The target was a tetratricopeptide repeat protein from Adineta.

Target sequence: MGNYPKALSSHEKALEIRQQSLPPNHPNLAMSYNNIGLVYENMGNYSKARTFYEYAIQIGEQSLASNHPNLQNYRNNLEDVKNK

Starting nanobody (VHH) binder, numbered sequentially rather than by an antibody scheme: QVQLQESGGGLVMTGGSLRLSCAVSGRTSLIVAVAWFRQAPGKEREFVSGMRIPLESTYSADSVKDRFTISRDKTKNTVYLQMNSLKPEDTAVYYCAAGTRVTVEGGRFEIDVDYWGQGTQVTVSS

The two are predicted to dock like this:
Amino acid sequence: MGNYPKALSSHEKALEIRQQSLPPNHPNLAMSYNNIGLVYENMGNYSKARTFYEYAIQIGEQSLASNHPNLQNYRNNLEDVKNK
Amino acid sequence: QVQLQESGGGLVMTGGSLRLSCAVSGRTSLIVAVAWFRQAPGKEREFVSGMRIPLESTYSADSVKDRFTISRDKTKNTVYLQMNSLKPEDTAVYYCAAGTRVTVEGGRFEIDVDYWGQGTQVTVSS
């Protein structure tokens, strides 16, 4: 039994703090979106996981080089859930 | 870069219901909050209901929290305000708003509005 609701709540609180303190295209926001996506994926909520990975990619494309490892990781995560 | 277009306003009887829509278009990836505001004649624009994006947690002014519900259809990129049990004091122009910064403190939703819609009139008659 994983404690995904607790992990989700922690990541959501971190995202709220970052949204208040960082520029809206900051790469740490993209990372936060990706982390929430991972939690939803582990919970089996692939629709929400896809939504958050898409946000991570959209922000990462504005703030990271096109071949940046983090951006590629976000894209791989989206691809892993698109068929579920 | 972001455009907001409200629709769904009109004339409705006291006790009635109305659903407002706000079509959101443009470069929306930086939007972290959407909200509805309203302005009655002779009054200042006031917060009605708001939502964090993409978390979709919602917040409403005390005067409407039991009657109005903000929601979002991501696939249509549309934000809604469902208004039930309408009263004459709800008569106002309703504005859709979006921002790239939001603060929630003590349950208070404070959006730094970067984009406003043109507004849609809601009139509640006795």

All structures and effects on binding reported here were computed, not measured.

## Mutant 1: p.Val102Phe

In the binder's CDR3, Val102 only grazed target Gln20. The predicted effect of p.Val102Phe was a loss in affinity, so the starting design remained the incumbent. The mutant could not be placed reliably on the target. The larger ring may have been hard to accommodate among the starting design's other residues.

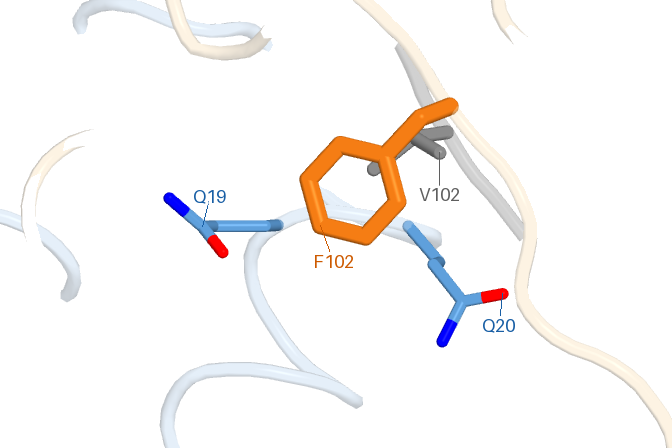
Binder change p.Val102Phe, with the old side chain in gray, the new one in orange, and target Gln19 and Gln20 in blue. Only one of the repeated predictions is pictured each time, with dashes for its possible hydrogen bonds; the text follows the consensus of the predictions, so the two can differ.

## Mutant 2: p.Pro54Tyr and p.Thr100Trp

Binder Pro54 in CDR2 rested against target Tyr33, Phe52 and Tyr55, and binder Thr100 in CDR3 against target Pro24. Together, p.Pro54Tyr and p.Thr100Trp decreased predicted affinity and were discarded. No dependable binding geometry emerged. Either aromatic could have crowded a site suited to a compact residue.

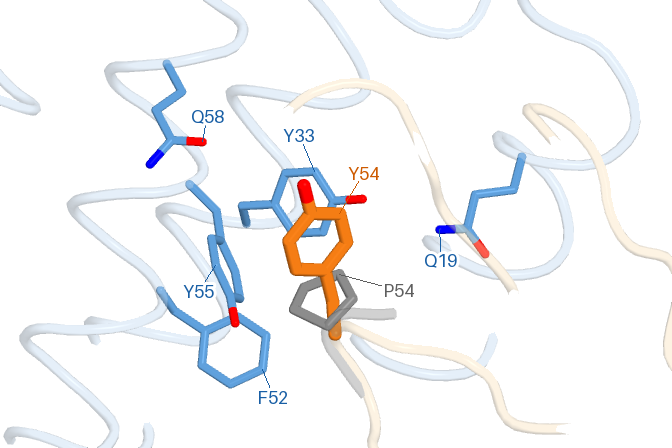
Binder change p.Pro54Tyr with target Tyr33, Phe52 and Tyr55.

## Mutant 3: p.Arg52Ser and p.Thr103Tyr

Binder Arg52 in CDR2 lay against target Glu16 and hydrogen-bonded to target Gln19 and Gln20; binder Thr103 in CDR3 also met Gln20. Under p.Arg52Ser and p.Thr103Tyr, the modelled interface became weaker, and the incumbent stood. The mutant's position was uncertain, and neither change could be blamed individually.

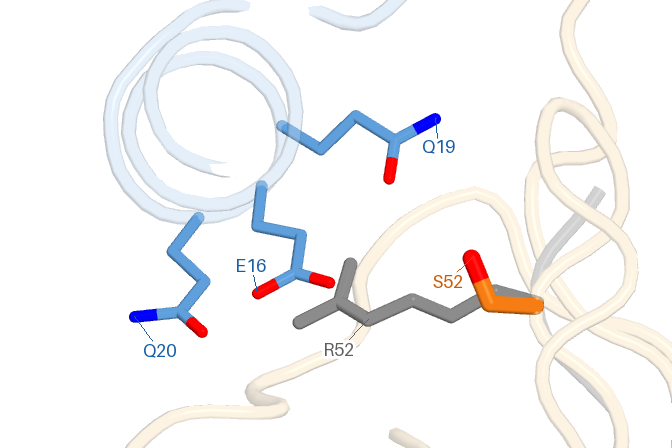
Binder change p.Arg52Ser, overlaid on the incumbent's pose, with target Glu16, Gln19 and Gln20.

## Mutant 4: p.Arg52Phe and p.Leu55Val

The change p.Arg52Phe replaced the same arginine, while p.Leu55Val shortened a CDR2 leucine touching target Glu12, Leu15, Glu16 and Phe52. This mutant was predicted to bind less tightly than the incumbent and was dropped. Its contacts were unresolved, but phenylalanine cannot supply arginine's side-chain hydrogen bonds, and valine may have lacked leucine's reach.

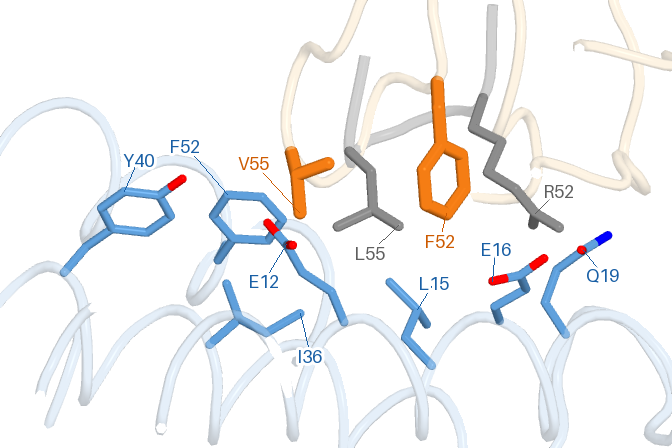
Binder changes p.Arg52Phe and p.Leu55Val with target Glu12, Leu15, Glu16, Gln19 and Phe52.

## Mutant 5: p.Arg101Pro

Binder Arg101 in CDR3 had marginal contact with target Gln20. The prediction for p.Arg101Pro was no real difference in affinity, and the incumbent was retained. The binder adopted a different pose, with Pro101 against target Thr51 and hydrogen-bonded to it through the backbone. The result therefore said little about proline in the original arrangement.

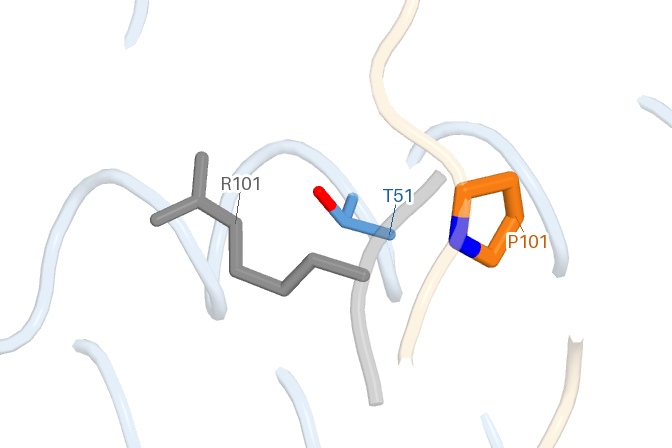
Binder change p.Arg101Pro with target Thr51, the incumbent overlaid on the new pose.

## Mutant 6: p.Arg52Asn and p.Arg101Lys

Two binder arginines were replaced: Arg52, which engaged target Glu16, Gln19 and Gln20, and Arg101, which brushed Gln20. The p.Arg52Asn and p.Arg101Lys changes increased predicted affinity, and this mutant became the incumbent.

Asn52 kept a hydrogen bond to target Gln19, and Lys101 settled against target Gln20. Binder Glu56 gained a salt bridge with target Lys48, and binder Val102 met Gln19, while binder Val32 and Ile53 lost contacts. The shorter amide may have let the loops reseat while preserving a polar anchor, although neither change was tested alone.

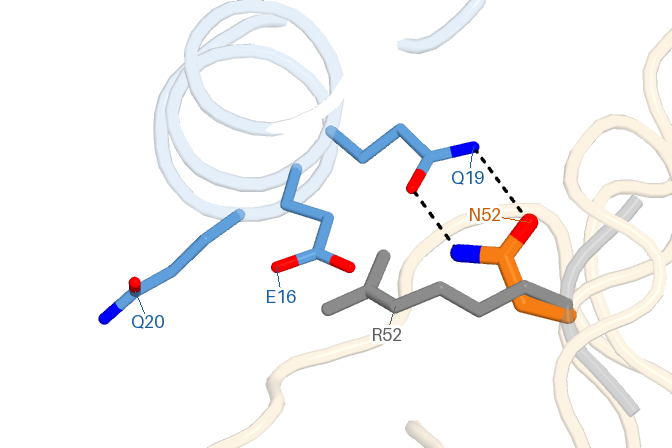
Binder change p.Arg52Asn with target Glu16, Gln19 and Gln20.

## Mutant 7: p.Ser29Gln and p.Leu55Ile

Binder Ser29 in CDR1 touched target Gln58 and hydrogen-bonded to target Gln62; binder Leu55 lay along target Glu12, Leu15 and Glu16. With p.Ser29Gln and p.Leu55Ile, the computed interface weakened, and neither was kept. No trustworthy pose was obtained. Extra length at position 29 or branching near the backbone at position 55 may have fitted poorly.

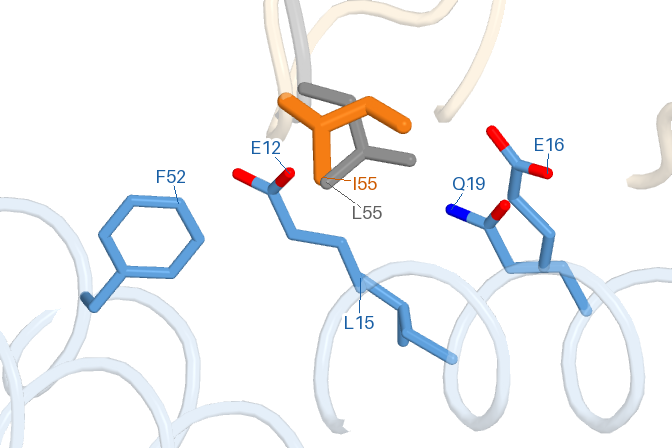
Binder change p.Leu55Ile with target Glu12, Leu15 and Glu16.

## Mutant 8: p.Tyr59Asn

Binder Tyr59 in CDR2 had no persistent target contact. The p.Tyr59Asn mutant was expected to bind about as tightly as the incumbent, which stayed in place. Asn59 likewise found no partner, and binder Thr103 lost its contact with target Gln20. Position 59 apparently contributed little in this background.

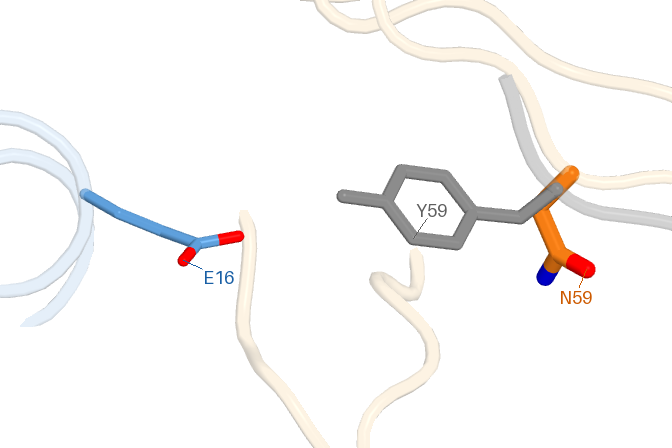
Binder change p.Tyr59Asn with target Glu16.

## Mutant 9: p.Leu30Asn

Binder Leu30 in CDR1 nestled against target loop residues Pro24 and Asn25 and helical Gln62. For p.Leu30Asn, the calculation pointed to a loss in affinity, and leucine was retained. The complex was poorly defined, but a smaller, polar side chain probably covered this patch, with its nonpolar proline ring, less well.

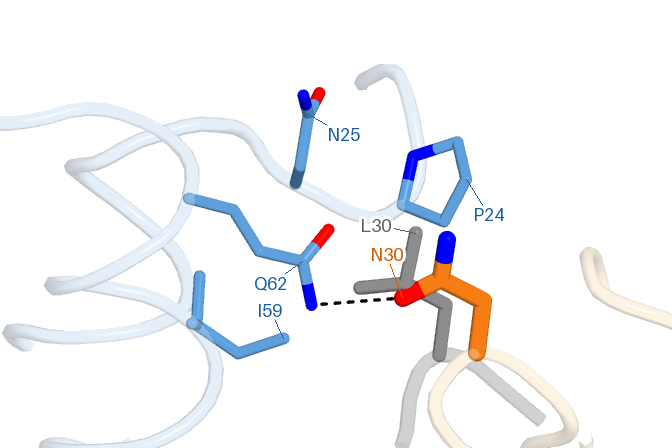
Binder change p.Leu30Asn with target Pro24, Asn25, Ile59 and Gln62.

## Mutant 10: p.Ser57Lys and p.Thr103Tyr

Binder Ser57 in CDR2 had no stable partner, whereas binder Thr103 touched target Gln20. Introducing p.Ser57Lys and p.Thr103Tyr raised predicted affinity, and both were carried forward. Lys57 formed a salt bridge with target Glu16, and Tyr103 maintained the Gln20 contact. The new charge pair was a plausible cause, but its contribution was not separated from the tyrosine's.

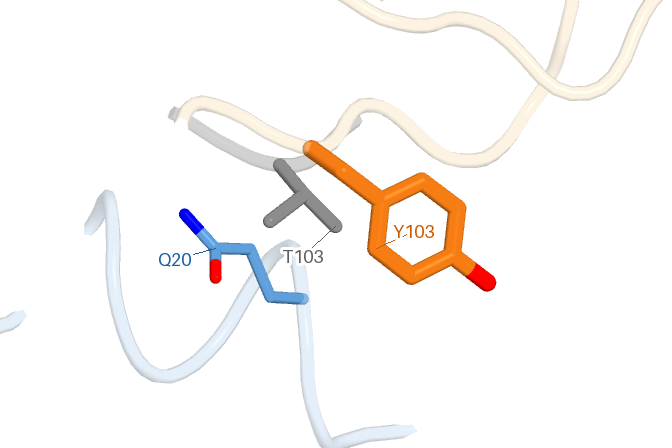
Binder change p.Thr103Tyr with target Gln20.

## Mutant 11: p.Ser29Ala

Binder Ser29 now only skimmed target Gln58, Ile59 and Gln62. Under p.Ser29Ala, the modelled interface became stronger, giving a new incumbent. Ala29 lightly touched Gln58 and Ile59, and binder Val104 lost its backbone hydrogen bond to target Gln20. These contacts did not explain the gain, though shedding a poorly paired hydroxyl may have helped.

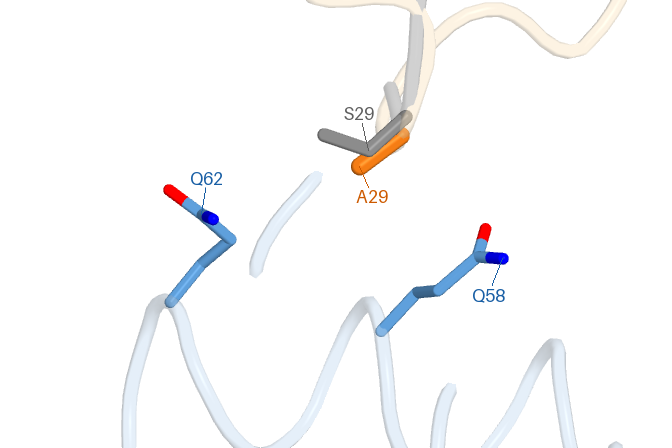
Binder change p.Ser29Ala with target Gln58 and Gln62.

## Mutant 12: p.Val102Phe

Binder Val102 by now rested against target Gln19. In this background, the p.Val102Phe mutant was predicted to bind more tightly than the incumbent and replaced it.

Phe102 spanned target Glu16, Gln19 and Gln20. Binder Val32 regained contact with Gln19, binder Tyr59 hydrogen-bonded to Glu16, and binder Lys101 bonded to the backbone of target Leu22, although Lys101 and Tyr103 lost packing against Gln20. The ring probably covered the methylene groups of these long polar side chains. Since the same change had been unfavorable in mutant 1, its benefit evidently depended on changes adopted in between.

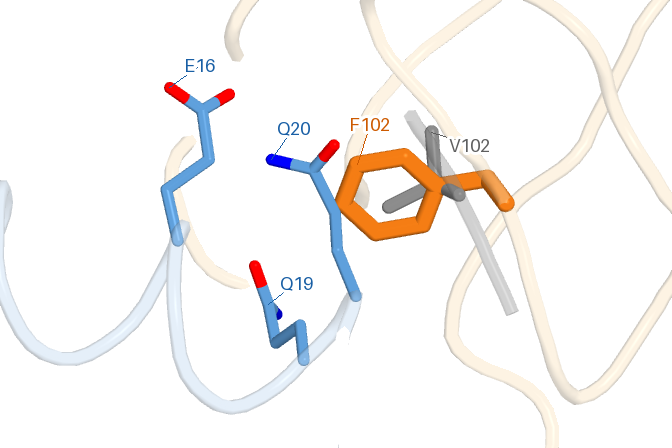
Binder change p.Val102Phe with target Glu16, Gln19 and Gln20.

## Mutant 13: p.Asn52Ala and p.Tyr59Arg

Binder Asn52 and Tyr59 hydrogen-bonded to target Gln19 and Glu16, respectively. The predicted result of p.Asn52Ala with p.Tyr59Arg was a large loss in affinity, and both were rejected. The mutant had no well-defined placement. Alanine could not reproduce the amide's bond, and arginine may have been a poor geometric substitute for tyrosine despite its complementary charge.

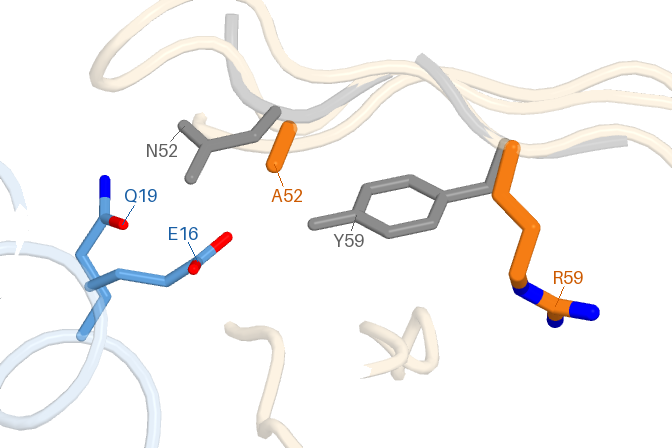
Binder changes p.Asn52Ala and p.Tyr59Arg, overlaid on the incumbent's pose, with target Glu16 and Gln19.

## Mutant 14: p.Ile53Asp and p.Thr100Asn

Binder Ile53 in CDR2 grazed target Tyr55, and binder Thr100 leaned on target Pro24. Combined, p.Ile53Asp and p.Thr100Asn lowered computed affinity and were not adopted.

Asp53 had no lasting contact, while Asn100 still met Pro24. The binder's Glu56 bridge to target Lys48 disappeared, and framework Lys74 exchanged its bonds to target Thr51 and Glu54 for a hydrogen bond to Tyr55. The lost salt bridges may have outweighed added packing by binder Leu55 and Lys101.

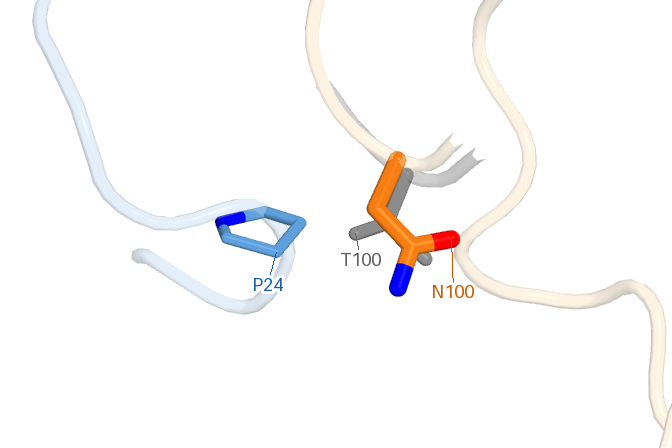
Binder change p.Thr100Asn with target Pro24.

## Mutant 15: p.Tyr59Thr and p.Val104Pro

Binder Tyr59 hydrogen-bonded to target Glu16, and the backbone of CDR3 Val104 was again bonded to target Gln20. Under p.Tyr59Thr and p.Val104Pro, the predicted interface became far weaker, leaving the incumbent unchanged.

Thr59 made no consistent contact, and Pro104 scarcely reached Gln20. Binder Lys74 lost its bonds to target Thr51 and Glu54, and binder Lys101 its bond to the Gln20 backbone. Gains, including a bridge from binder Lys57 to target Glu12, did not compensate. Threonine's short reach and proline's lack of a backbone NH were both plausible causes.

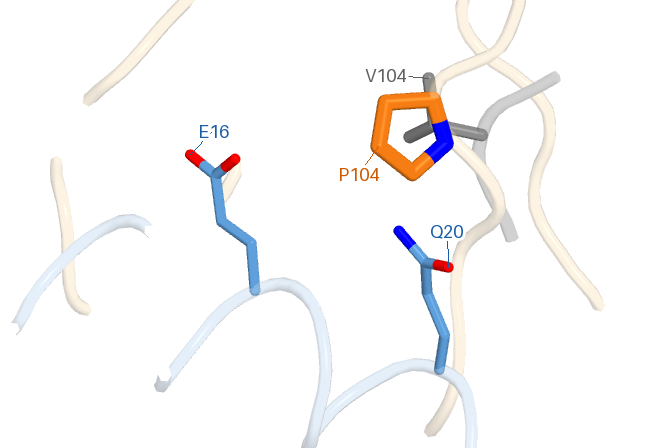
Binder change p.Val104Pro with target Glu16 and Gln20.

## Mutant 16: p.Glu56Phe

Binder Glu56 in CDR2 formed a salt bridge with target Lys48. The p.Glu56Phe mutant was predicted to bind far less tightly than the incumbent and was discarded. Phe56 found no steady partner, although binder Asn52 gained a hydrogen bond to target Glu16. As a single change, it suggested that the charge pair was important.

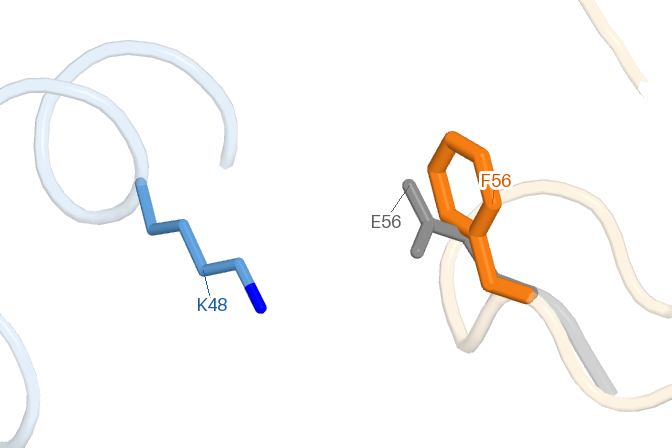
Binder change p.Glu56Phe with target Lys48.

## Mutant 17: p.Leu30Gln and p.Tyr103Thr

Binder Leu30 contacted target Pro24, Asn25 and Gln62, while binder Tyr103 only brushed target Gln20. For p.Leu30Gln with p.Tyr103Thr, modelling indicated a loss in affinity, so the incumbent remained.

Gln30 kept the Pro24 contact and hydrogen-bonded to Gln62, but no longer met Asn25. Binder Ala29 and Asn52 gained hydrogen bonds, whereas Lys74 and Lys101 lost some and Val32 left target Gln19. Read with mutant 9, this suggested a nonpolar preference at position 30, though the reversion at 103 may have contributed.

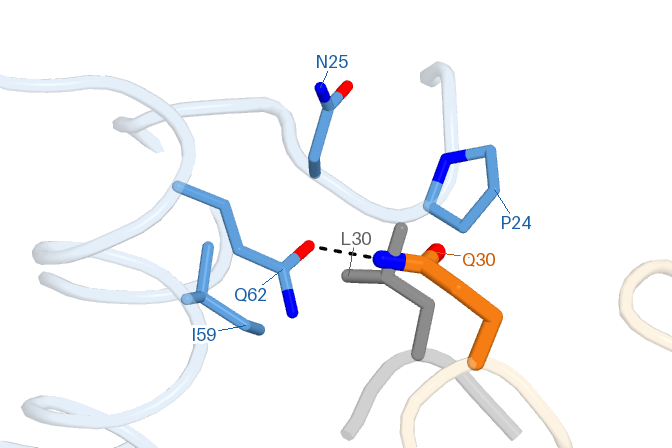
Binder change p.Leu30Gln with target Pro24, Asn25, Ile59 and Gln62.

## Mutant 18: p.Phe102Gly

Binder Phe102 covered target Glu16, Gln19 and Gln20. The p.Phe102Gly change greatly decreased predicted affinity and was rejected. Gly102 only grazed Gln19, and binder Val32, Tyr59 and Lys74 lost interactions with target Gln19, Glu16 and Glu54, respectively. Removing the ring probably both sacrificed packing and loosened the loop.

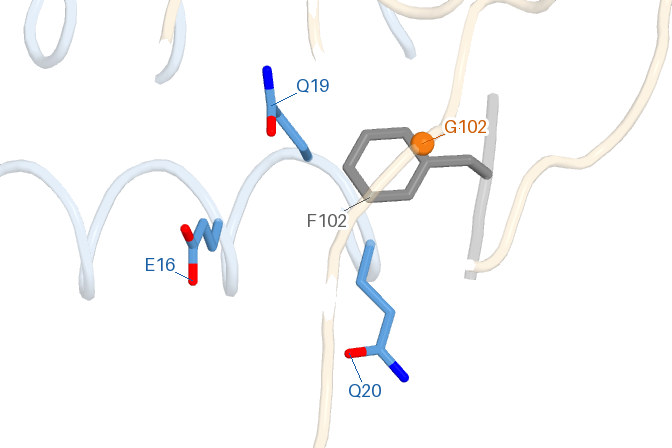
Binder change p.Phe102Gly with target Glu16, Gln19 and Gln20.

## Mutant 19: p.Glu56Leu and p.Phe102Leu

Leucine replaced both binder Glu56, the partner of target Lys48, and binder Phe102, which lay across target Glu16, Gln19 and Gln20. With p.Glu56Leu and p.Phe102Leu, the modelled interface became weaker, and the incumbent was kept.

Leu56 had no stable contact, and Leu102 only skimmed Gln19 and Gln20. Hydrogen bonds from binder Tyr59 to target Glu16 and binder Lys101 to target Leu22 were lost. Hydrophobicity alone appeared insufficient, although the two effects could not be separated.

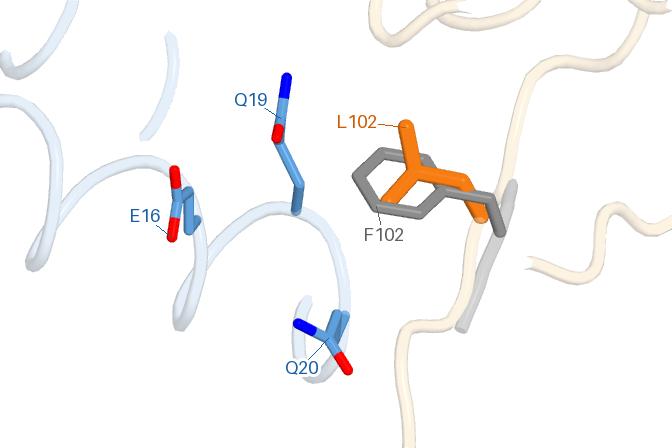
Binder change p.Phe102Leu with target Glu16, Gln19 and Gln20.

## Final design and target preferences

Mutant 12 was the best design overall, with far better predicted binding than the start and a confidently modelled interface. It carried p.Ser29Ala, p.Arg52Asn, p.Ser57Lys, p.Arg101Lys, p.Val102Phe and p.Thr103Tyr.

Final sequence: QVQLQESGGGLVMTGGSLRLSCAVSGRTALIVAVAWFRQAPGKEREFVSGMNIPLEKTYSADSVKDRFTISRDKTKNTVYLQMNSLKPEDTAVYYCAAGTKFYVEGGRFEIDVDYWGQGTQVTVSS

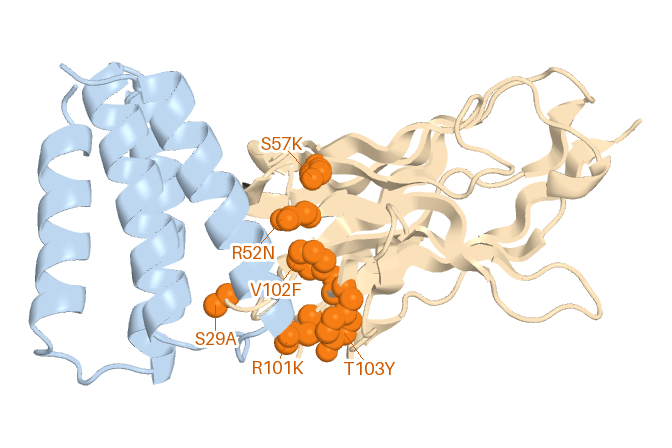
The final complex, with the target in pale blue, the binder in pale orange and side chains differing from the start as orange spheres.

The predictions favored a binder that combined packing and polar bonds on the target helix bearing Glu16, Gln19 and Gln20. On the binder, this meant an aromatic ring at 102, once the earlier changes were present, with a short amide at 52, lysine at 57 and tyrosine at 59. Binder Lys101 and the Val104 backbone added hydrogen bonds nearby. Complementary charges joined binder Glu56 to target Lys48 and binder Lys74 to target Glu54, although position 74 was never varied.

Elsewhere, the favored binder placed Leu30 and Thr100 against target Pro24, Pro54 against target Tyr33 and Tyr55, and Leu55 against target Leu15, with a small alanine at binder position 29. Single changes argued against asparagine at binder position 30, phenylalanine in place of the acid at 56, and glycine at 102. Paired changes argued, less conclusively, against bulky aromatics at 54 and 100, beta-branched residues at 55, an acid at 53, proline at 104, and giving up the hydrogen bonds at 52 and 59.